# Designing a minibinder against a DUF4123 domain-containing protein

A tyrosine, with its broad ring and hydrogen-bonding hydroxyl, stands on one strand of our target, a DUF4123 domain-containing protein. The site around it mixes strands, helices and loops, and the binder is a 70-residue miniprotein.

Target sequence: MNGYQQAILMLLGVDTCGKFLVRCVDRWYIDAVAELFPTAPYLQHRADGKRDFWVVKSAKVHLLPSLADVTDWQGFCRGVVELQACLDLWPHKVRGKPIRSPRLRVYGQPELLTQVSSHFLAGPKKLQFLRTHTGETCALYYQSPAEVADILGSLHGEPCNHELWARWDALMQQNKPVE

Starting binder: GKKDLLLEIVIPLKPEEKKIADNIFFNLTSLAEKHIDSAYPDEKVYVKLKERYSPEEDAYFVTLNLSIYE

In silico complex, binder last:
Amino acid sequence: MNGYQQAILMLLGVDTCGKFLVRCVDRWYIDAVAELFPTAPYLQHRADGKRDFWVVKSAKVHLLPSLADVTDWQGFCRGVVELQACLDLWPHKVRGKPIRSPRLRVYGQPELLTQVSSHFLAGPKKLQFLRTHTGETCALYYQSPAEVADILGSLHGEPCNHELWARWDALMQQNKPVE
Amino acid sequence: GKKDLLLEIVIPLKPEEKKIADNIFFNLTSLAEKHIDSAYPDEKVYVKLKERYSPEEDAYFVTLNLSIYE
Repeated sequence: MNGYQQAILMLLGVDTCGKFLVRCVDRWYIDAVAELFPTAPYLQHRADGKRDFWVVKSAKVHLLPSLADVTDWQGFCRGVVELQACLDLWPHKVRGKPIRSPRLRVYGQPELLTQVSSHFLAGPKKLQFLRTHTGETCALYYQSPAEVADILGSLHGEPCNHELWARWDALMQQNKPVE
Repeated sequence: GKKDLLLEIVIPLKPEEKKIADNIFFNLTSLAEKHIDSAYPDEKVYVKLKERYSPEEDAYFVTLNLSIYE
């Protein structure tokens, strides 16, 4: 099991009563999830003009990986970023000129974020403790365009969720100084 | 309008795993936000997160639903 697979299994929290279920109208999302499991996705028809679901179920009970088992940190960090990070544009000024720059916010539990951040191609960041409607959690904020590019460039690889990398490419095309 | 379910994720938790439910909720919320931004940036999407204990299965079920109204 490579680090990418370990990240997905840990973050989806599979292996409790034996199975998890993901279903989605969007095939690309199910294909990305299904690539991580030995179970092939299947089509579930819905009535009355509703779109069909694509479905992935865990076929077998698996032992959940722990952080102590991770040796492929590039793959693991890629999986964590793909599932737990928000990539957006944030407005600020450079030399008085307004611009929008890429920002990477990685969410997770403190131990997870401490471990993945030590493997990012970036300097250390302080954990930001956040209050959500369901409780408390943590985030890492990367707001320098250079460090966002370094992190994502260092994690680029296979397998991957192509949607994240298409979004990154689109943001790079839009991340030019405002006139 | 008519409700249409777009995404459902169901994660069973053993009773001894209940204390990680908030982490599971956070993971599912992050996935939901990413999925909405990627696929439905101009839509009003409704998010439902719930936890339910099943005495018969002796398990907690954490469920995420994303829906739209058409």

All structures and outcomes here are predictions, with no affinity measurements behind them. Each mutant carries a few swaps in the binder and is compared with the parent sequence, meaning the best design up to that point.

## Mutant 1

We swap Leu7 to Thr and Lys34 to Tyr. The leucine, on the binder's first strand, packs against target Cys24 and Tyr29. The lysine, on its first helix, hydrogen-bonds to the backbone of target Glu82.

With these swaps in place, the binder is predicted to underperform the parent sequence, which we keep. No reliable pose emerges. Threonine offers less nonpolar surface and tyrosine lacks lysine's flexible amine, so either could be responsible.

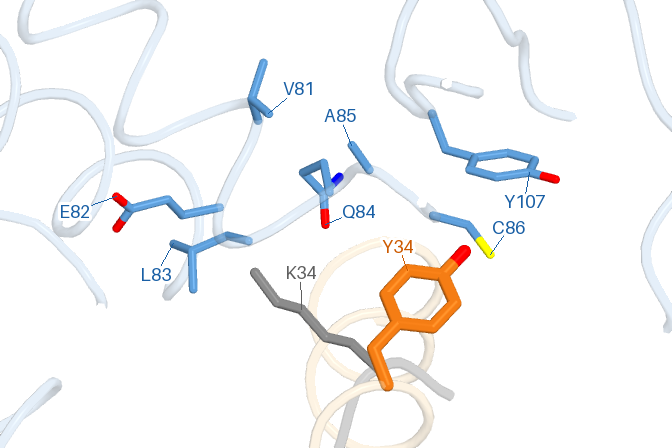
Lys34 to Tyr, overlaid on the parent's pose near target Glu82, Leu83 and Tyr107, with the old side chain gray, the new one orange and target residues blue. In every panel, a dashed line is a polar contact in that particular model; the text counts only contacts that most of the models share.

## Mutant 2

The swaps are Lys3 to Ser, in a loop, and Leu13 to Thr, on the first strand. The old residues only graze target Lys50 and Cys17, respectively.

The pair is likely a major setback for binding, and the parent stays. The model cannot place this mutant with confidence, and such faint original contacts do not explain why.

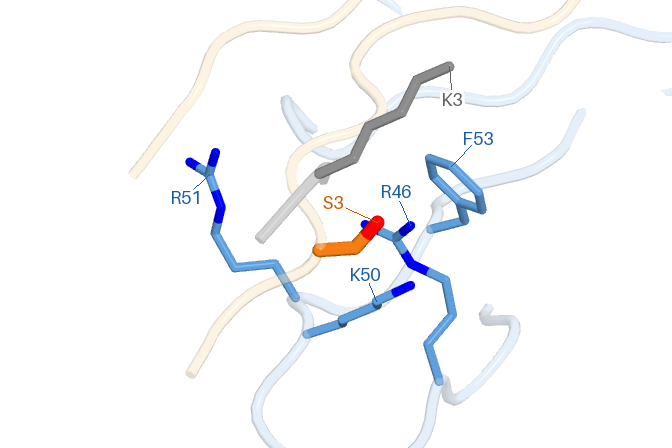
Lys3 to Ser, overlaid on the parent's pose near target Arg46, Lys50 and Arg51.

## Mutant 3

Here we swap Glu17 to Arg and Leu31 to Met. The loop glutamate brushes target Asp15 and Thr16, while the helix leucine rests on target Leu83.

Against the parent, this mutant is predicted to bind much more weakly and is dropped. Its pose is uncertain. Flexible methionine may fit the nonpolar patch less snugly, though the charge reversal could also matter.

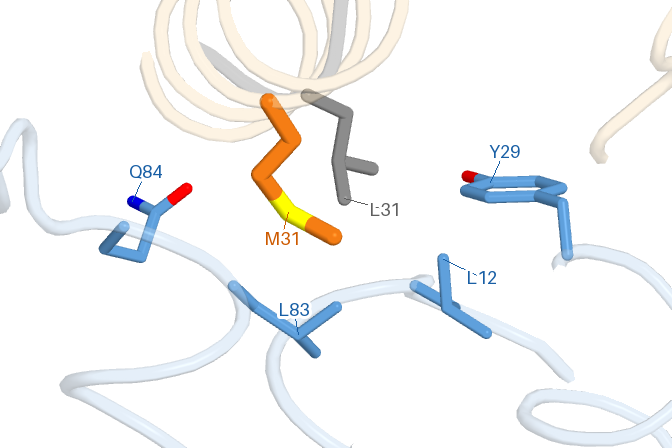
Leu31 to Met, overlaid on the parent's pose near target Leu12, Tyr29 and Leu83.

## Mutant 4

Two helix neighbors change, Ile36 to Lys and Asp37 to Glu. The isoleucine has no stable target contact, and the aspartate just reaches target Cys86.

If we apply both, binding is expected to go up, and this becomes the parent. Binder Glu37 packs on target Cys86 and Arg105 and forms a salt bridge with that arginine, while binder Lys36 skims target His133. Binder His35 loses its hydrogen bond to target Asp26. The new charge pairing plausibly helps, but its share cannot be separated from the lysine's.

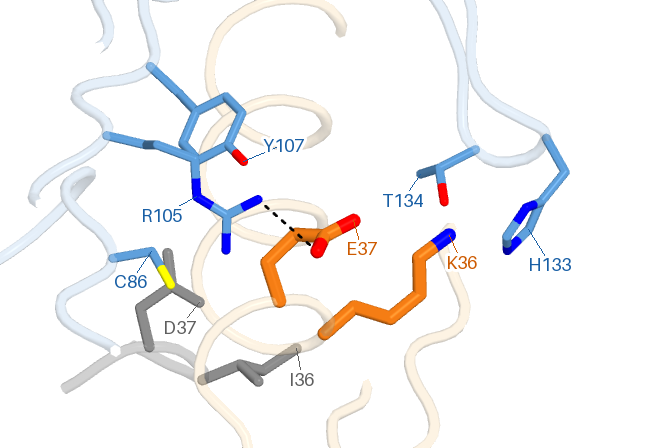
Asp37 to Glu and Ile36 to Lys, with the old binder overlaid on the new pose near target Cys86, Arg105 and His133.

## Mutant 5

We swap Pro12 to Gln, Ala32 to Gly and Glu33 to Gln. The strand proline lies against target Gly18, Lys19 and Phe20. On the helix, the alanine grazes target Thr134, and the glutamate packs on target Tyr107 and Thr132, hydrogen-bonding to the latter.

In the model, the mutant appears to outbind the parent, so all three swaps carry forward. Binder Gln12 makes a backbone-to-backbone hydrogen bond with target Lys19. Proline has no backbone NH to donate, so replacing it may extend the pairing between strands. Binder Gly32 makes no lasting contact, and Gln33 packs on target Tyr107, Thr132 and Thr137. No swap is tested alone.

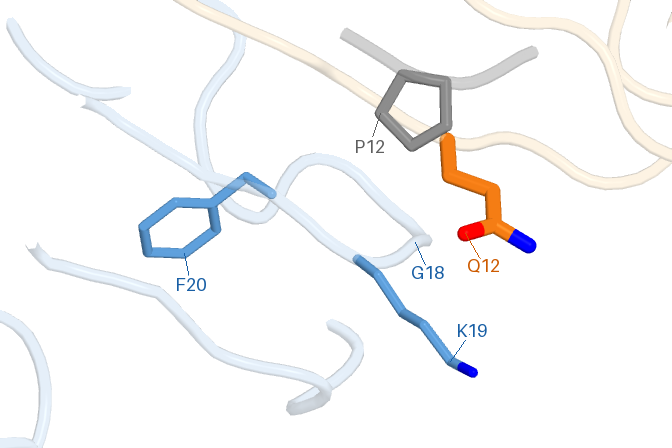
Pro12 to Gln, beside target Gly18, Lys19 and Phe20.

## Mutant 6

The swaps are Leu13 to Met and Ile20 to Ser. Both old residues lightly touch target Thr16, and the leucine also grazes target Gly18.

For predicted binding this is likely a wash, and the parent stays. Binder Met13 packs on target Val14, while Ser20, on the helix, has no consistent contact. Gains and losses elsewhere may cancel, as binder Phe26 picks up target Gly108 and binder Ile24 leaves target Gly13 and Thr16.

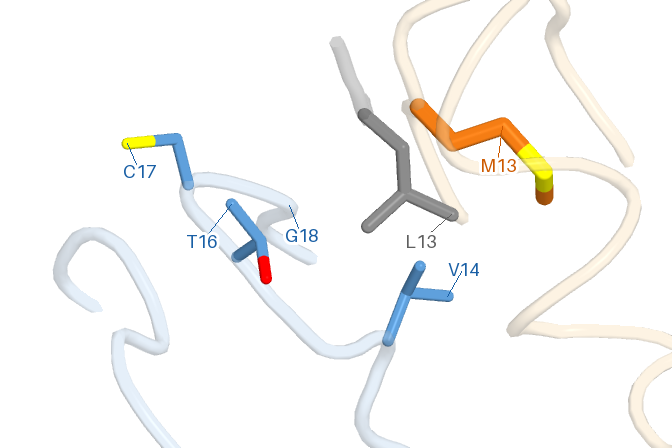
Leu13 to Met, near target Val14, Thr16, Cys17 and Gly18.

## Mutant 7

We swap Asp4 to Trp and Lys34 to Leu. The strand aspartate forms salt bridges with target Arg46 and Arg51. The lysine now hydrogen-bonds to the backbone of target Glu82 and Leu83, and packs along Leu83, Gln84, Ala85 and Tyr107.

Compared with the parent, the mutant is modelled as binding far more weakly, with no dependable pose, and is discarded. Tryptophan cannot form salt bridges, and leucine's side chain cannot donate to backbone carbonyls. Either loss may count.

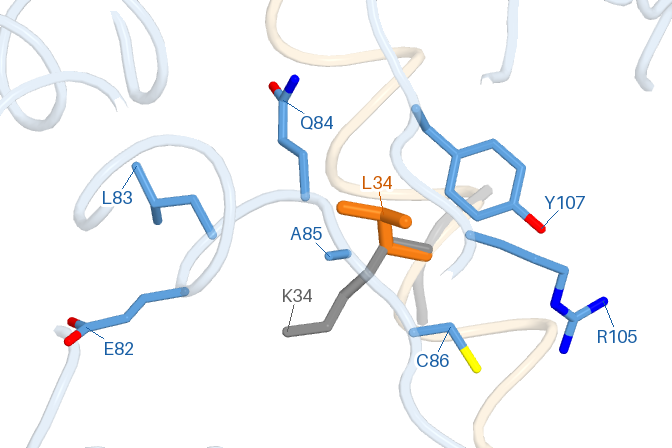
Lys34 to Leu, overlaid on the parent's pose near target Glu82, Leu83, Gln84 and Tyr107.

## Mutant 8

This mutant swaps Asp4 to Ala, Glu8 to Leu and Leu49 to Arg. The aspartate pairs with target Arg46 and Arg51. The glutamate binds target Arg23 through both backbone and a salt bridge. The leucine, on the binder's second strand, packs on target Thr134.

With all three applied, binding is expected to fall sharply, so we keep the parent. No convincing complex forms in the model. Removing acids that face arginines while adding a positive charge probably spoils the charge match.

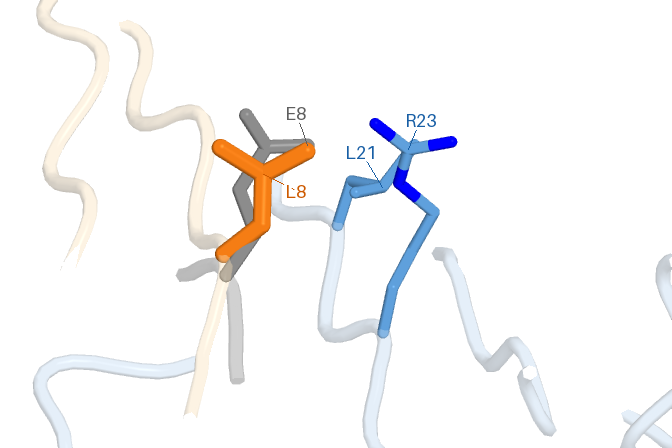
Glu8 to Leu, overlaid on the parent's pose beside target Leu21 and Arg23.

## Mutant 9

We swap Asn27 to His and Leu49 to Ile. The helix asparagine hydrogen-bonds to the backbone of target Met10 and packs on target Leu11. The leucine meets target Thr134.

With these in place, the binder is predicted to fall short of the parent, which stays. Binder His27 packs on target Leu11 and Gln109 without the hydrogen bond, while Ile49 still meets Thr134. Binder Asp4 also loses its salt bridge to target Arg51. The bulkier ring may fit less well than a small amide, though the isoleucine could contribute.

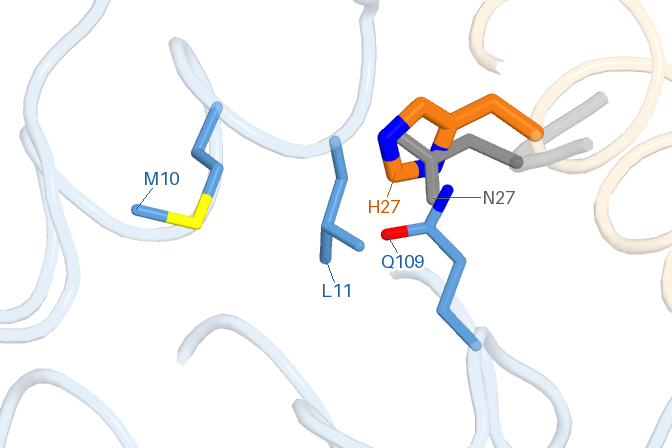
Asn27 to His, near target Met10, Leu11 and Gln109.

## Mutant 10

Both swaps lie on the first strand, Asp4 to Leu and Ile9 to Val. The aspartate engages target Arg46 and Arg51, and the isoleucine packs on target Val22.

This is likely a severe setback for binding, and it is not carried forward. The pose is unresolved. Leucine offers the arginines no charge, and the shorter valine may leave a packing gap.

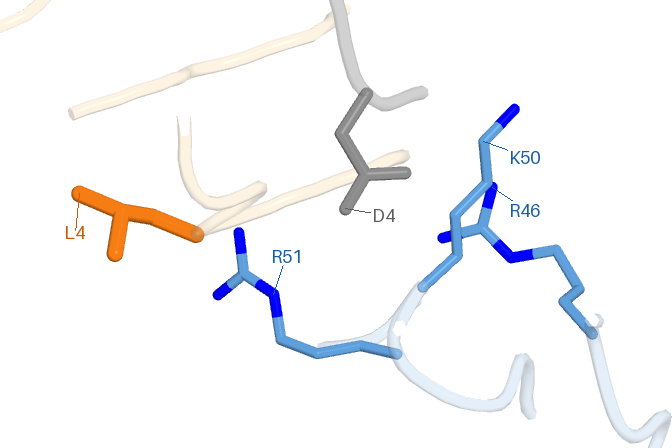
Asp4 to Leu, overlaid on the parent's pose near target Arg46, Lys50 and Arg51.

## Mutant 11

We swap Leu6 to Phe and Glu37 back to Asp. The strand leucine packs on target Val25 and pairs with its backbone. The glutamate forms a salt bridge with target Arg105 and packs on target Tyr107.

Set against the parent, the mutant is predicted to bind more tightly and replaces it. Binder Phe6 keeps the backbone bond and spreads over target Cys24, Val25 and Asp26. Binder Asp37 retains the salt bridge and hydrogen-bonds to Tyr107, so either acid can reach the arginine. Broader packing and the added bond may both help.

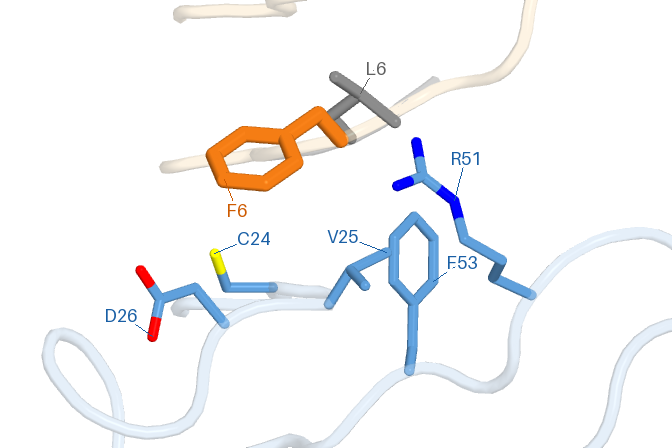
Leu6 to Phe, beside target Cys24, Val25 and Asp26.

## Mutant 12

The swaps are Val10 to Leu and Glu17 to Ile. The strand valine packs on target Leu21 and pairs with its backbone, while the glutamate only brushes target Cys17.

If we make both, binding is expected to drop steeply, so the parent remains. No pose is trustworthy. Leucine favors strands less than valine does, which might disturb the pairing, but putting a nonpolar residue in the loop could also be costly.

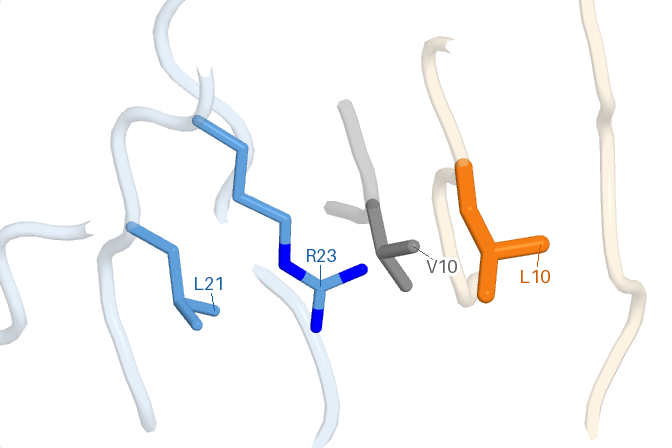
Val10 to Leu, beside target Leu21 and Arg23.

## Mutant 13

We swap Leu49 to Val and Pro55 to Glu. The leucine packs on target Thr134, and the loop proline has no regular target contact.

So modified, the binder is predicted to outbind the parent, and we adopt it. Binder Val49 only grazes Thr134, and Glu55 makes no steady contact. Elsewhere, binder Thr29 packs on Thr134, and binder Gln33 and Asn23 gain hydrogen bonds to target Thr132 and Gln109, respectively. The effect seems indirect, perhaps a resettling of the helix.

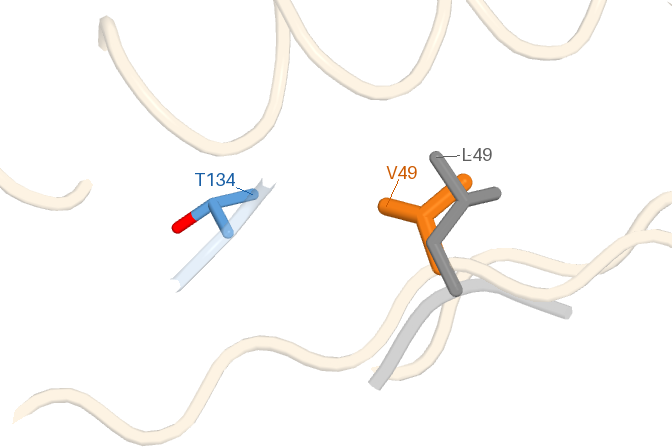
Leu49 to Val, beside target Thr134.

## Mutant 14

Here we swap Gln12 to Ala, Gln33 to Leu and Val49 back to Leu. Binder Gln12 pairs with and packs on target Lys19. Binder Gln33 lies on target Tyr107 and hydrogen-bonds to target Thr132 and Thr134, and the valine grazes Thr134.

The combination is likely a large step down in binding, with no confident placement, so the parent stands. Alanine can still pair through its backbone, and earlier parents carried Leu49. Suspicion therefore falls on binder Leu33, whose side chain cannot hydrogen-bond, though it is not isolated.

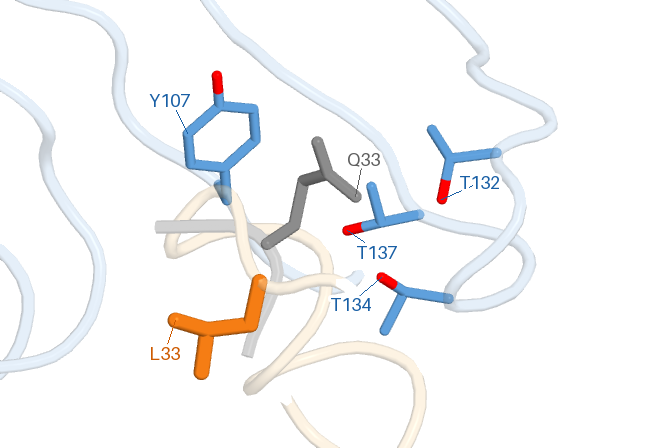
Gln33 to Leu, overlaid on the parent's pose near target Tyr107, Thr132 and Thr134.

## Mutant 15

We swap Leu7 to Glu, Ile9 to Met and Asp37 to Leu. The leucine packs on target Cys24 and Tyr29, and the isoleucine on target Val22. The aspartate lies against target Cys86 and Arg105 and hydrogen-bonds to target Tyr107.

Versus the parent, the mutant is computed to bind far more weakly and is set aside. It has no credible pose. Placing a charge on a nonpolar patch and a nonpolar group beside an arginine plausibly mismatches both regions.

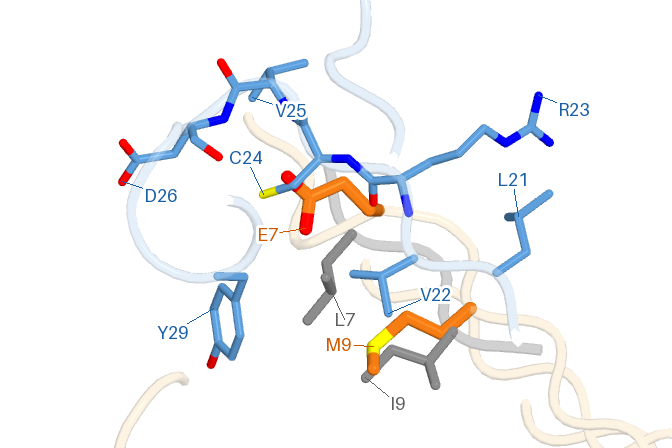
Leu7 to Glu and Ile9 to Met, overlaid on the parent's pose near target Val22, Cys24 and Tyr29.

## Mutant 16

The swaps are Asp4 to Ala, Leu7 to Trp and Gln33 to Asn. The aspartate now only skims target Val25 and Arg51. The leucine packs on target Cys24 and Tyr29, and the glutamine hydrogen-bonds to target Thr132 and Thr134.

If these are applied, binding is expected to go down greatly, and we keep the parent. The pose is again uncertain. Tryptophan may be too large for the leucine's space, and asparagine too short to reach the threonines.

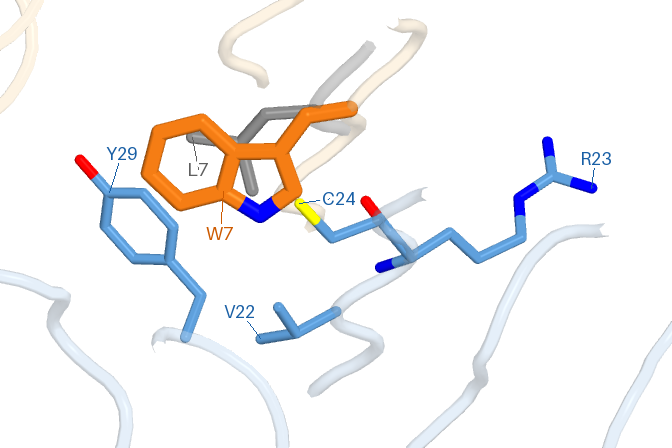
Leu7 to Trp, overlaid on the parent's pose near target Val22, Cys24 and Tyr29.

## What the target wants

The best design is mutant 13, which has a confidently modelled interface and is predicted to bind far better than the start. It carries Leu6 to Phe, Pro12 to Gln, Ala32 to Gly, Glu33 to Gln, Ile36 to Lys, Leu49 to Val and Pro55 to Glu.

Final binder: GKKDLFLEIVIQLKPEEKKIADNIFFNLTSLGQKHKDSAYPDEKVYVKVKERYSEEEDAYFVTLNLSIYE

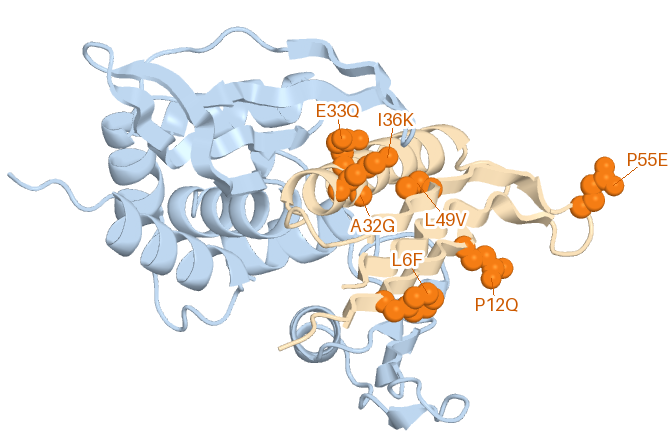
The final complex, with the target pale blue, the binder pale orange and side chains that differ from the start as orange spheres.

The predictions favor a strand in which binder Phe6, Glu8, Val10 and Gln12 pair backbones with target Val25, Arg23, Leu21 and Lys19. On the binder, they favor an aromatic ring at 6, an acid at 8, branched nonpolar side chains at 7, 9 and 10, and a backbone NH at 12.

On the binder's helix, they favor Phe26 against target Gly108 and Thr137, a small amide at 27 beside target Leu11, and Leu31 against target Tyr29 and Leu83. Target Tyr107 is best surrounded by polar binder residues: Gln33 reaching target Thr132 and Thr134, Lys34 donating to the backbone of target Glu82 and Leu83, and an acid at 37 near target Arg105.

The predictions argue against making those polar positions nonpolar, and against polar or oversized residues at binder position 7. Mutants lacking binder Asp4 also fare badly, although it has little contact in the final model. Because every mutant combines swaps, each of these preferences remains an inference.